A histidine on one helix of the target, lying near two more histidines and an exposed phenylalanine, is the most distinctive residue of this site. The target is the damage-inducible protein DinB from Saprospirales, and the binder is a 116-residue nanobody. All structures are models, and every statement about binding is a prediction drawn from them, not a measurement.

Target sequence: MTLDSLLKDYVAYNYWANERIIHWLKTKPAEKITLYVASSFPSLRATLLHIWAAEDIWLHRLQQISPTEFLSNTFQGTDEELFERLLQNSESFKNFINRQSSDFFDLTIAYKHTTGKQYEQYSAEIIQHCMQHSTFHRGQIITIARNLEITDPPKTDYIEYVRLKHSNLL

Starting nanobody: QVQLQESGGGLVQAGGSLRLSCVASGRTFSLNFMVWFRQAPGKERKFVAAIQGGDTYYAESVKGRFTISRDNAKNTVHLQMNSLKPEDTAVYYCHSTDGEDYEEYWGKGTQVTVSS

Predicted starting complex, target first:
């Protein structure tokens, strides 16, 4: 297994995991999506918005575009719009990475933070960070949901994804 | 580079009102969300209210009495506190997080004392 094949698989996993979380939450009472629960972000909605905003900005930076706004600061759409746009962005992220040649994963990406500060990071580090970040916040979503008496979360373990993939059940 | 400064605290009788302000300097309206916490002597900091984009959140103990709002033109977040109770006595802290890097910014706090 090569670095590029592992990272291409990781972004496919990320889309699969986000899809399962979103489809699950769409089955729940809409009022619970915006209820306050103490966490890094104050609700299921706020946590999903943060996941989307991070995946969006990192995908732009990997394409050498440095947005000046972080989406979580400006988005005012519905929960349904949030669900749709997160999944669309996560799929775009997957498709973009899967189209890249091996030398893309050795590149250094220069970008501007939304504060204006300049950074340089390896493309592979950016991908790894974004995938770990989304995984971390999906864990918070599960905990927030349990605090709202939503106790039937889907499996989103990476090994579950791998088992399904090897069995041609994706 | 981001600094938060609270104001508007003081002594007030039970049933009264106060309006707290948190003025942010630096590049603050790109930050992820703004939160008020409070801390009574010898206790942990507790969540009071938050604003993220157009969404507002309140602790159960303050719902209906407190209102959080934002003035983007002045880089200021307000906490309107009505029907104050002695239990609201605490140091109130303004908090913000950079949405992308989890950089946390805290004000120094403003004392609110509610007498019977």

Numbering runs sequentially along each chain and follows no antibody scheme. At the start, the binder's CDR3 faces target His50, His133 and His137, as well as Arg61 and His113. CDR1 rests on target Phe41 and Pro42, and CDR2 reaches target Tyr36, Ser43, Arg45 and Ala46. Each design is built on and compared with the best so far, called the reference, which is initially the starting nanobody.

The first design carries D101N in CDR3, and the predicted outcome is no change in binding. Binder Asp101 hydrogen-bonds to and packs against target His113, whereas the neutral asparagine only grazes it. That contact appears to contribute little.

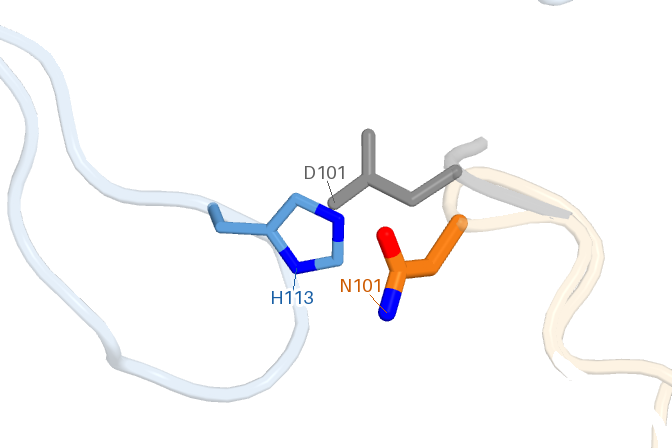
D101N beside target His113, with the old side chain in gray, the new one in orange and target residues in blue. Throughout, dashed lines are the polar contacts of just the one model drawn; a bond that most other predictions lack is treated as absent in the text.

The binder with G54P/Y57M/Y102F is predicted to match the reference. In CDR2, Pro54 gains packing against target Gln76, but Met57 gives up the tyrosine's contacts with target Tyr36, Pro42 and Ser43. In CDR3, Phe102 lacks the hydroxyl that bonds to target His50 and His137, and lies against target Ser40 and Phe41. The contacts do not explain why these losses cost so little.

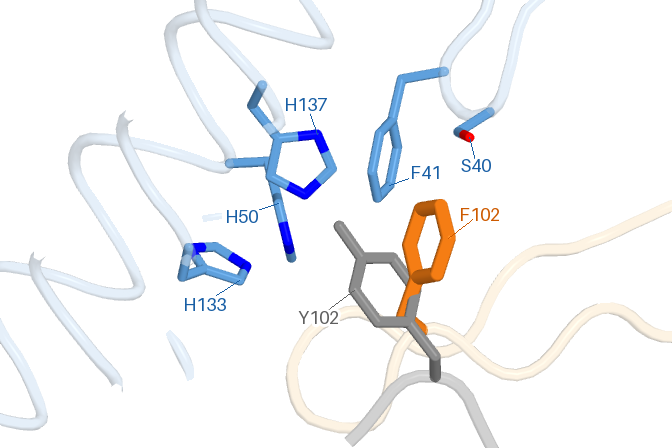
Y102F with target Ser40, Phe41, His50, His133 and His137.

The modelled grip of the F33W variant neither tightens nor loosens. Tryptophan at this CDR1 position covers target Phe41 and Pro42 just as phenylalanine does, so the larger ring finds no new partner.

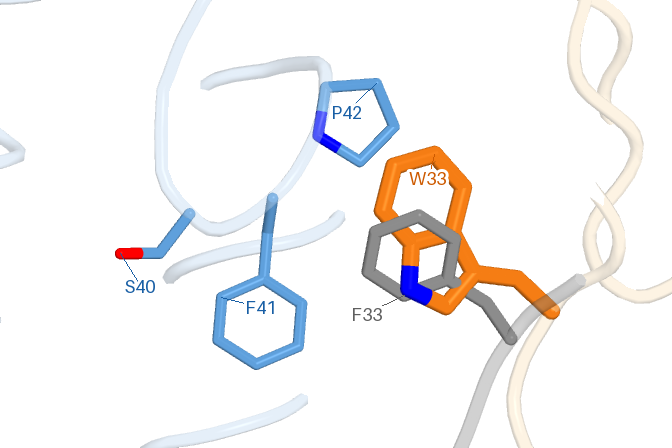
F33W with target Ser40, Phe41 and Pro42.

With G53Q/Y58R/E100G, the predicted outcome is a large decline, and the binder cannot be placed reliably on the target. The original Gly53 and Tyr58 of CDR2 make only marginal contact. Glu100 of CDR3, by contrast, forms a salt bridge with target Arg61, packs against Phe70 and hydrogen-bonds to His113 and Thr114. Its removal is a plausible cause, although the other mutations may share the blame.

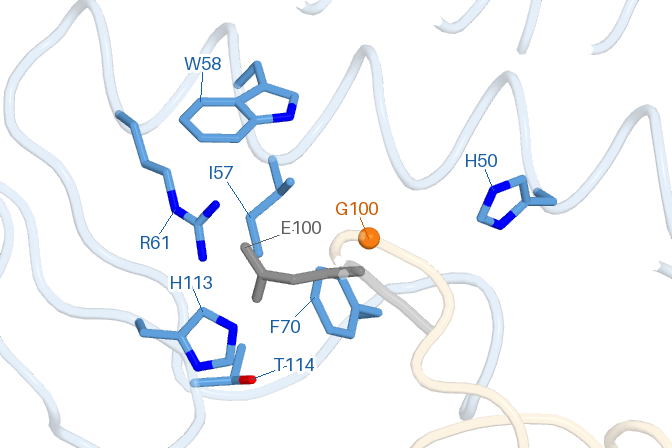
E100G with target His50, Arg61, Phe70, His113 and Thr114.

The binder with D98S is expected to perform like the reference. Asp98 of CDR3 merely brushes target His113 and Thr115, and serine makes no lasting contact, so little is at stake.

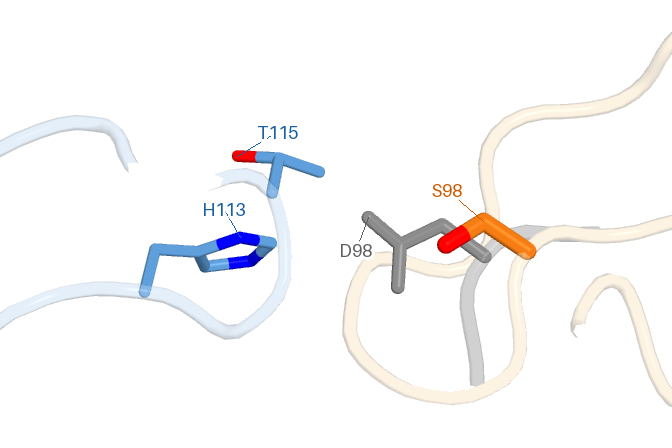
D98S with target His113 and Thr115.

The predicted grip of the F33K variant is unchanged. Lysine trades the packing on target Phe41 and Pro42 for a hydrogen bond to the backbone of target Ser40, apparently an even exchange.

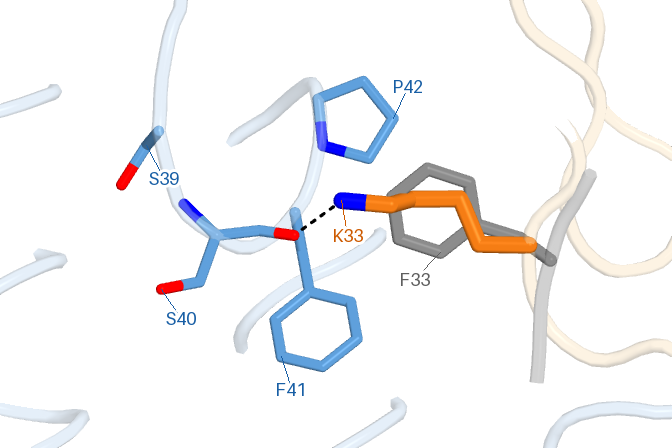
F33K with target Ser39, Ser40, Phe41 and Pro42.

The mutation F33L is made, and the predicted outcome is an improvement. Leucine packs against the same target residues, Phe41 and Pro42. A compact aliphatic group may fit this hydrophobic patch more comfortably than a ring, though the contacts alone do not show why. This design becomes the reference.

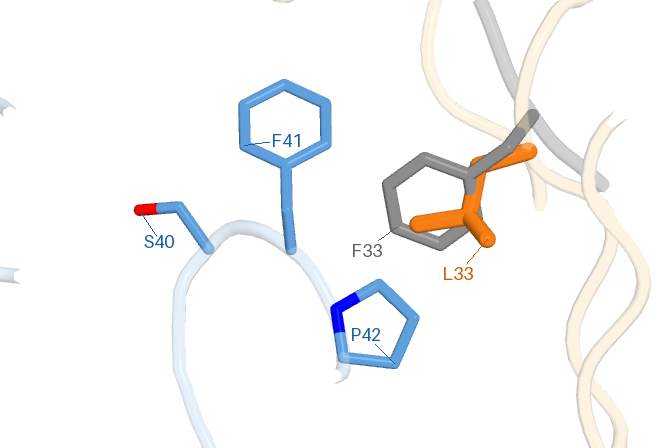
F33L with target Ser40, Phe41 and Pro42.

The binder with Y102E is predicted to outbind the reference. Glutamate keeps the tyrosine's packing on target Phe41 and His50 and its hydrogen bonds to His50 and His137, and adds a bond to His133. A carboxylate can accept hydrogen bonds through both oxygens, which probably suits the clustered histidines better than a hydroxyl. Y102E is carried forward with F33L.

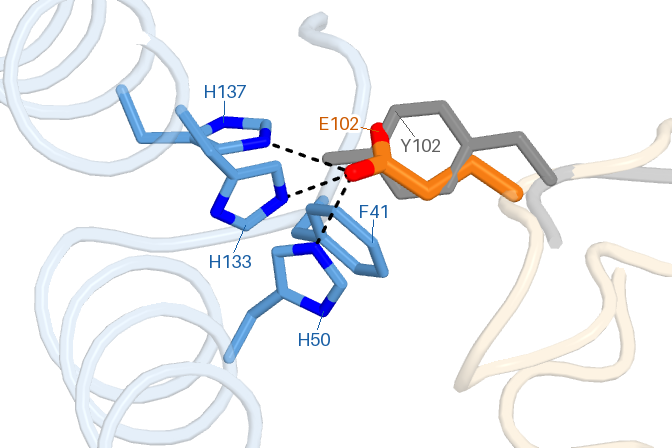
Y102E with target Phe41, His50, His133 and His137.

The computed grip of the Q52L/E100T/E102S variant stays about the same. Leu52 in CDR2 extends the packing from target Ala46 to Leu49, while Thr100 loses the salt bridge to target Arg61 and Ser102 loses steady contact altogether. Binder Asp101, however, leaves target His113 and bonds to His50, His133 and His137. A neighbouring carboxylate thus takes over the histidines, which may help offset the losses.

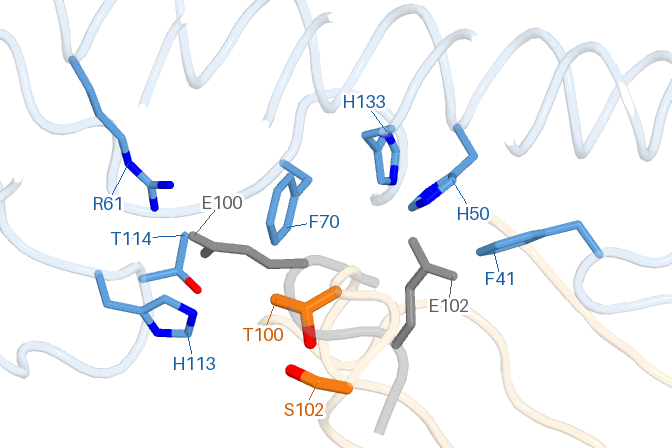
E100T/E102S with target Phe41, His50, Arg61, Phe70, His113, Thr114 and His133.

For L31A/Y57G/E102L, the predicted outcome is a steep decline. Leu102 still packs on target Phe41 and His50 but cannot hydrogen-bond to the histidines, and Gly57 abandons target Tyr36, Pro42 and Ser43. The binder shifts, and CDR1, including Ala31, forms new backbone bonds with target Asn73, evidently without making up the deficit. No single mutation can be held responsible, especially since an earlier design loses similar contacts without penalty.

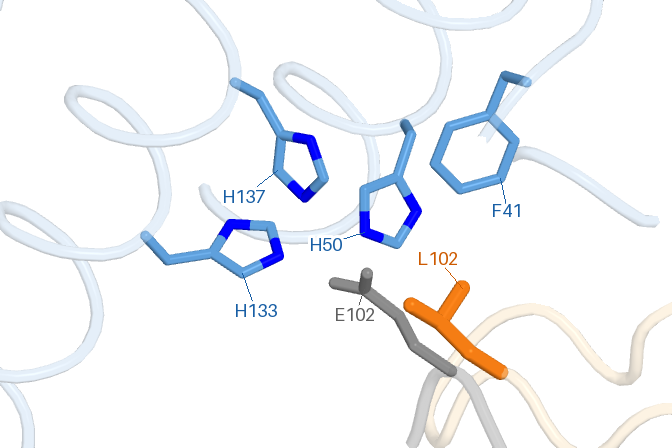
E102L with target Phe41, His50, His133 and His137.

The binder with L31F is predicted to equal the reference. Leu31 of CDR1 scarcely reaches target Asn73, while phenylalanine packs against Asn73 and Thr74. These polar residues may offer a hydrophobic ring little reward.

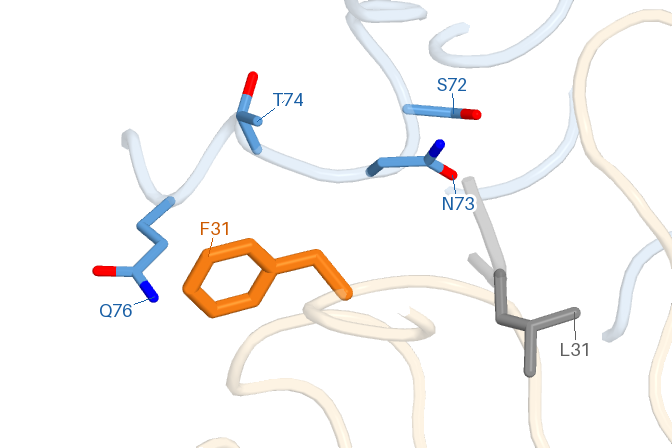
L31F with target Ser72, Asn73, Thr74 and Gln76, the old binder being laid onto the new pose.

The modelled grip of the L33S variant loosens. Serine is short and polar, and it neither covers target Phe41 and Pro42 as leucine does nor finds a substitute partner as lysine does. The lost packing is the likely cause.

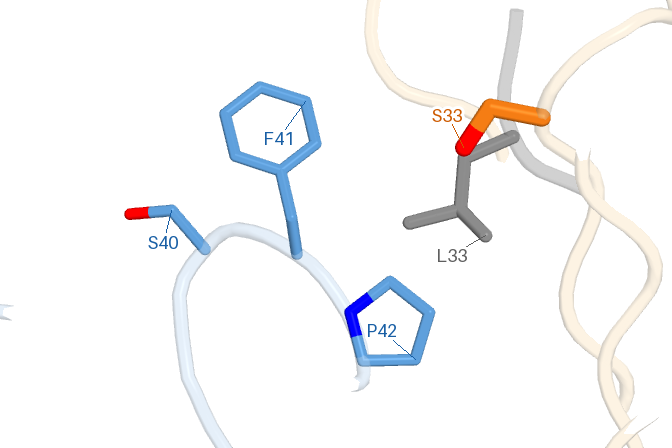
L33S with target Ser40, Phe41 and Pro42.

The mutation D101A is made, with no change in predicted binding. Alanine leaves target His113 and packs on Phe41. Binder Glu102 picks up a bond to target His113 while losing its bond to His50 and its packing on Phe41, and binder Gln52 slips off target Ala46. CDR3 seems able to redistribute its contacts without Asp101.

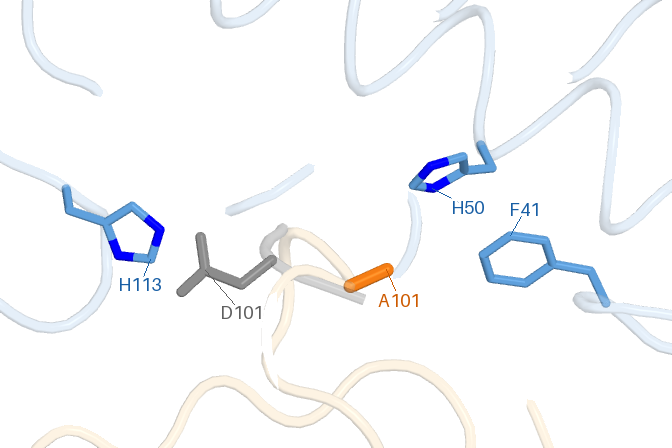
D101A with target Phe41, His50 and His113.

The binder with E100S is predicted to underperform the reference. Serine loses the salt bridge to target Arg61, the bonds to His113 and Thr114 and the packing on Phe70. Binder Asp101 also lets go of target His113, and binder Glu102 of target Phe41. This isolated mutation suggests that the length and charge of Glu100 matter, although threonine is tolerated there alongside other changes.

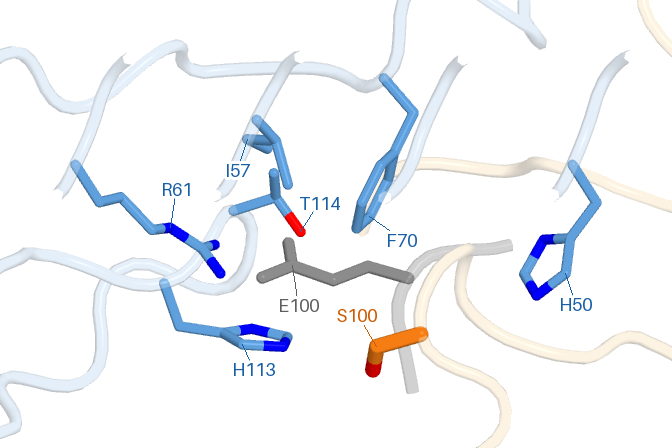
E100S with target His50, Ile57, Arg61, Phe70, His113 and Thr114.

The predicted grip of the Q52Y variant tightens. Glutamine packs only on target Ala46, whereas tyrosine spans Phe41, Ala46 and Leu49 and hydrogen-bonds to the Ala46 backbone. The ring probably buries more of this hydrophobic surface. Q52Y joins the reference.

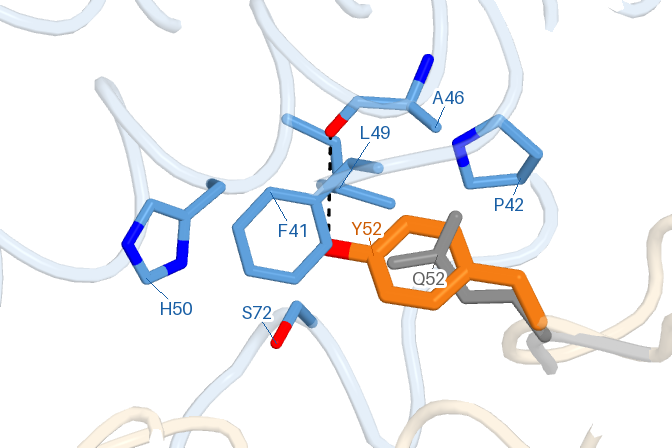
Q52Y with target Phe41, Pro42, Ala46, Leu49, His50 and Ser72.

With G99A in CDR3, the computed outcome is no change. Glycine lightly touches target His50 and Phe70, and the added methyl group packs on Phe70. Binder Tyr52 meanwhile loses its bond to the target Ala46 backbone, so gain and loss may cancel.

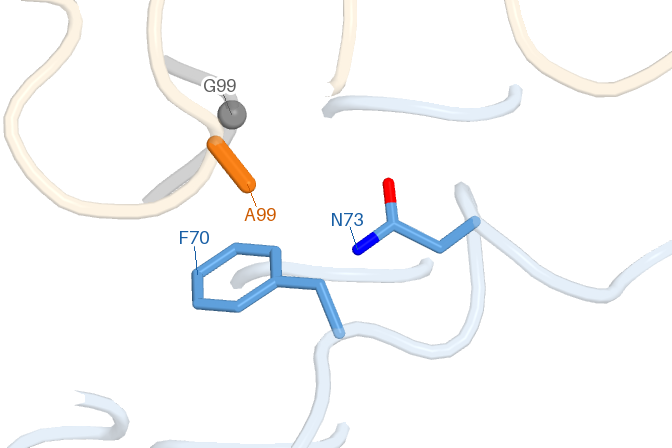
G99A with target Phe70 and Asn73.

The binder with F29D/G53S/G99E is predicted to outbind the reference. All three positions previously make little or no contact. Now Asp29 of CDR1 packs on target Thr114, Ser53 bonds to the backbone of target Ser72 and Phe75, and Glu99 bonds to target His50 and Ser72 while packing on His50 and Phe70. These gains seem to outweigh the hydrogen bonds lost from binder Asn32, Tyr52 and Glu100, but the credit cannot be divided among the mutations. All three are kept.

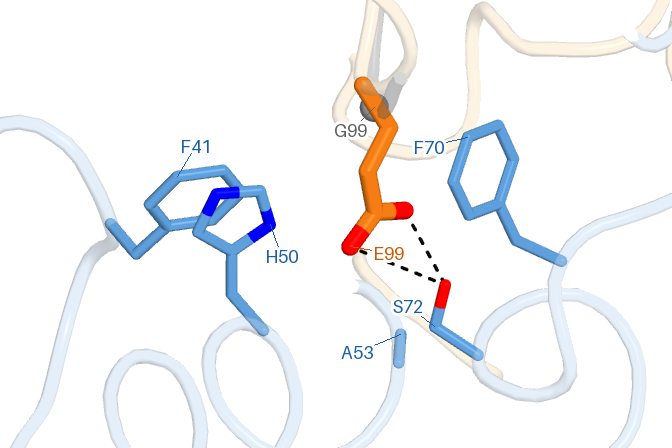
G99E with target Phe41, His50, Ala53, Phe70 and Ser72.

The modelled grip of the N32V variant is neither tighter nor looser. Asn32 of CDR1 hydrogen-bonds to target Ser72 and packs on Asn73, while valine packs on both and binder Tyr52 loses touch with target Ser72. Packing apparently substitutes for the hydrogen bond, and the reference keeps Asn32.

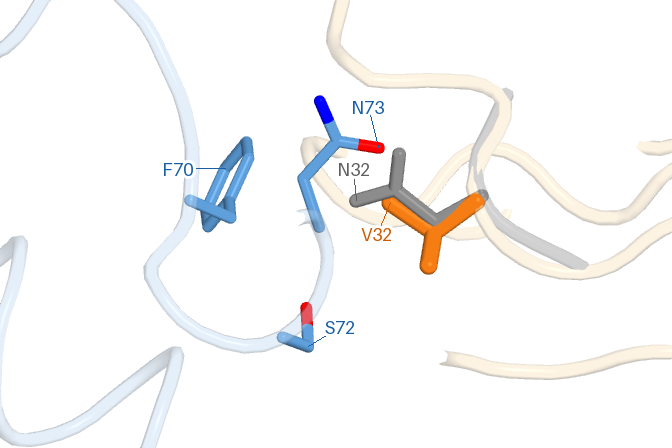
N32V with target Phe70, Ser72 and Asn73.

The best design overall carries F29D/F33L/Q52Y/G53S/G99E/Y102E. It is predicted to bind far better than the starting nanobody, and its interface is modelled with confidence.

Final nanobody: QVQLQESGGGLVQAGGSLRLSCVASGRTDSLNLMVWFRQAPGKERKFVAAIYSGDTYYAESVKGRFTISRDNAKNTVHLQMNSLKPEDTAVYYCHSTDEEDEEEYWGKGTQVTVSS

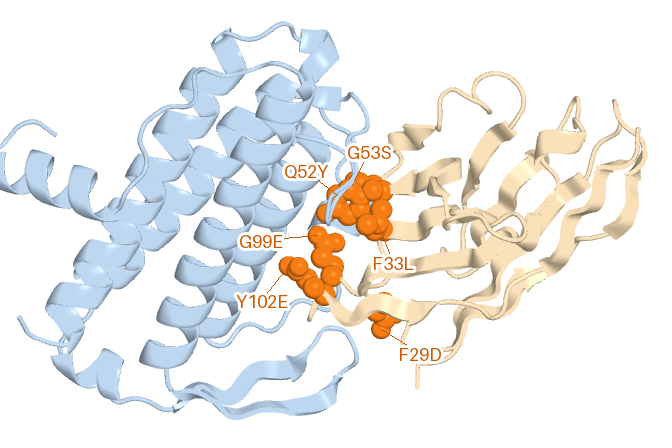
The final complex, with the target in pale blue, the binder in pale orange and the side chains that differ from the start as orange spheres.

Against this target, the predictions favor an acidic CDR3 flanked by well-fitted hydrophobic contacts. Target His50, His133 and His137 are best served by a carboxylate, supplied by binder Glu102, and target Arg61 pairs with the long, negatively charged side chain of binder Glu100. Target Phe41 and Pro42 prefer leucine at binder position 33 to an aromatic ring, whereas the surface formed by target Phe41, Ala46 and Leu49 suits tyrosine at binder position 52. Binder Asp29, Ser53 and Glu99 are favored as a set.

The model also retains binder Tyr57 against target Tyr36, Pro42 and Ser43, and the salt bridge from binder Asp55 to target Arg45, though neither is tested alone. Binder positions 31, 32, 98 and 101 tolerate the single mutations tried, without predicted gain. The predictions argue against serine at binder position 33, against shortening Glu100 on its own, and against removing the Glu102 carboxylate and the Tyr57 ring together.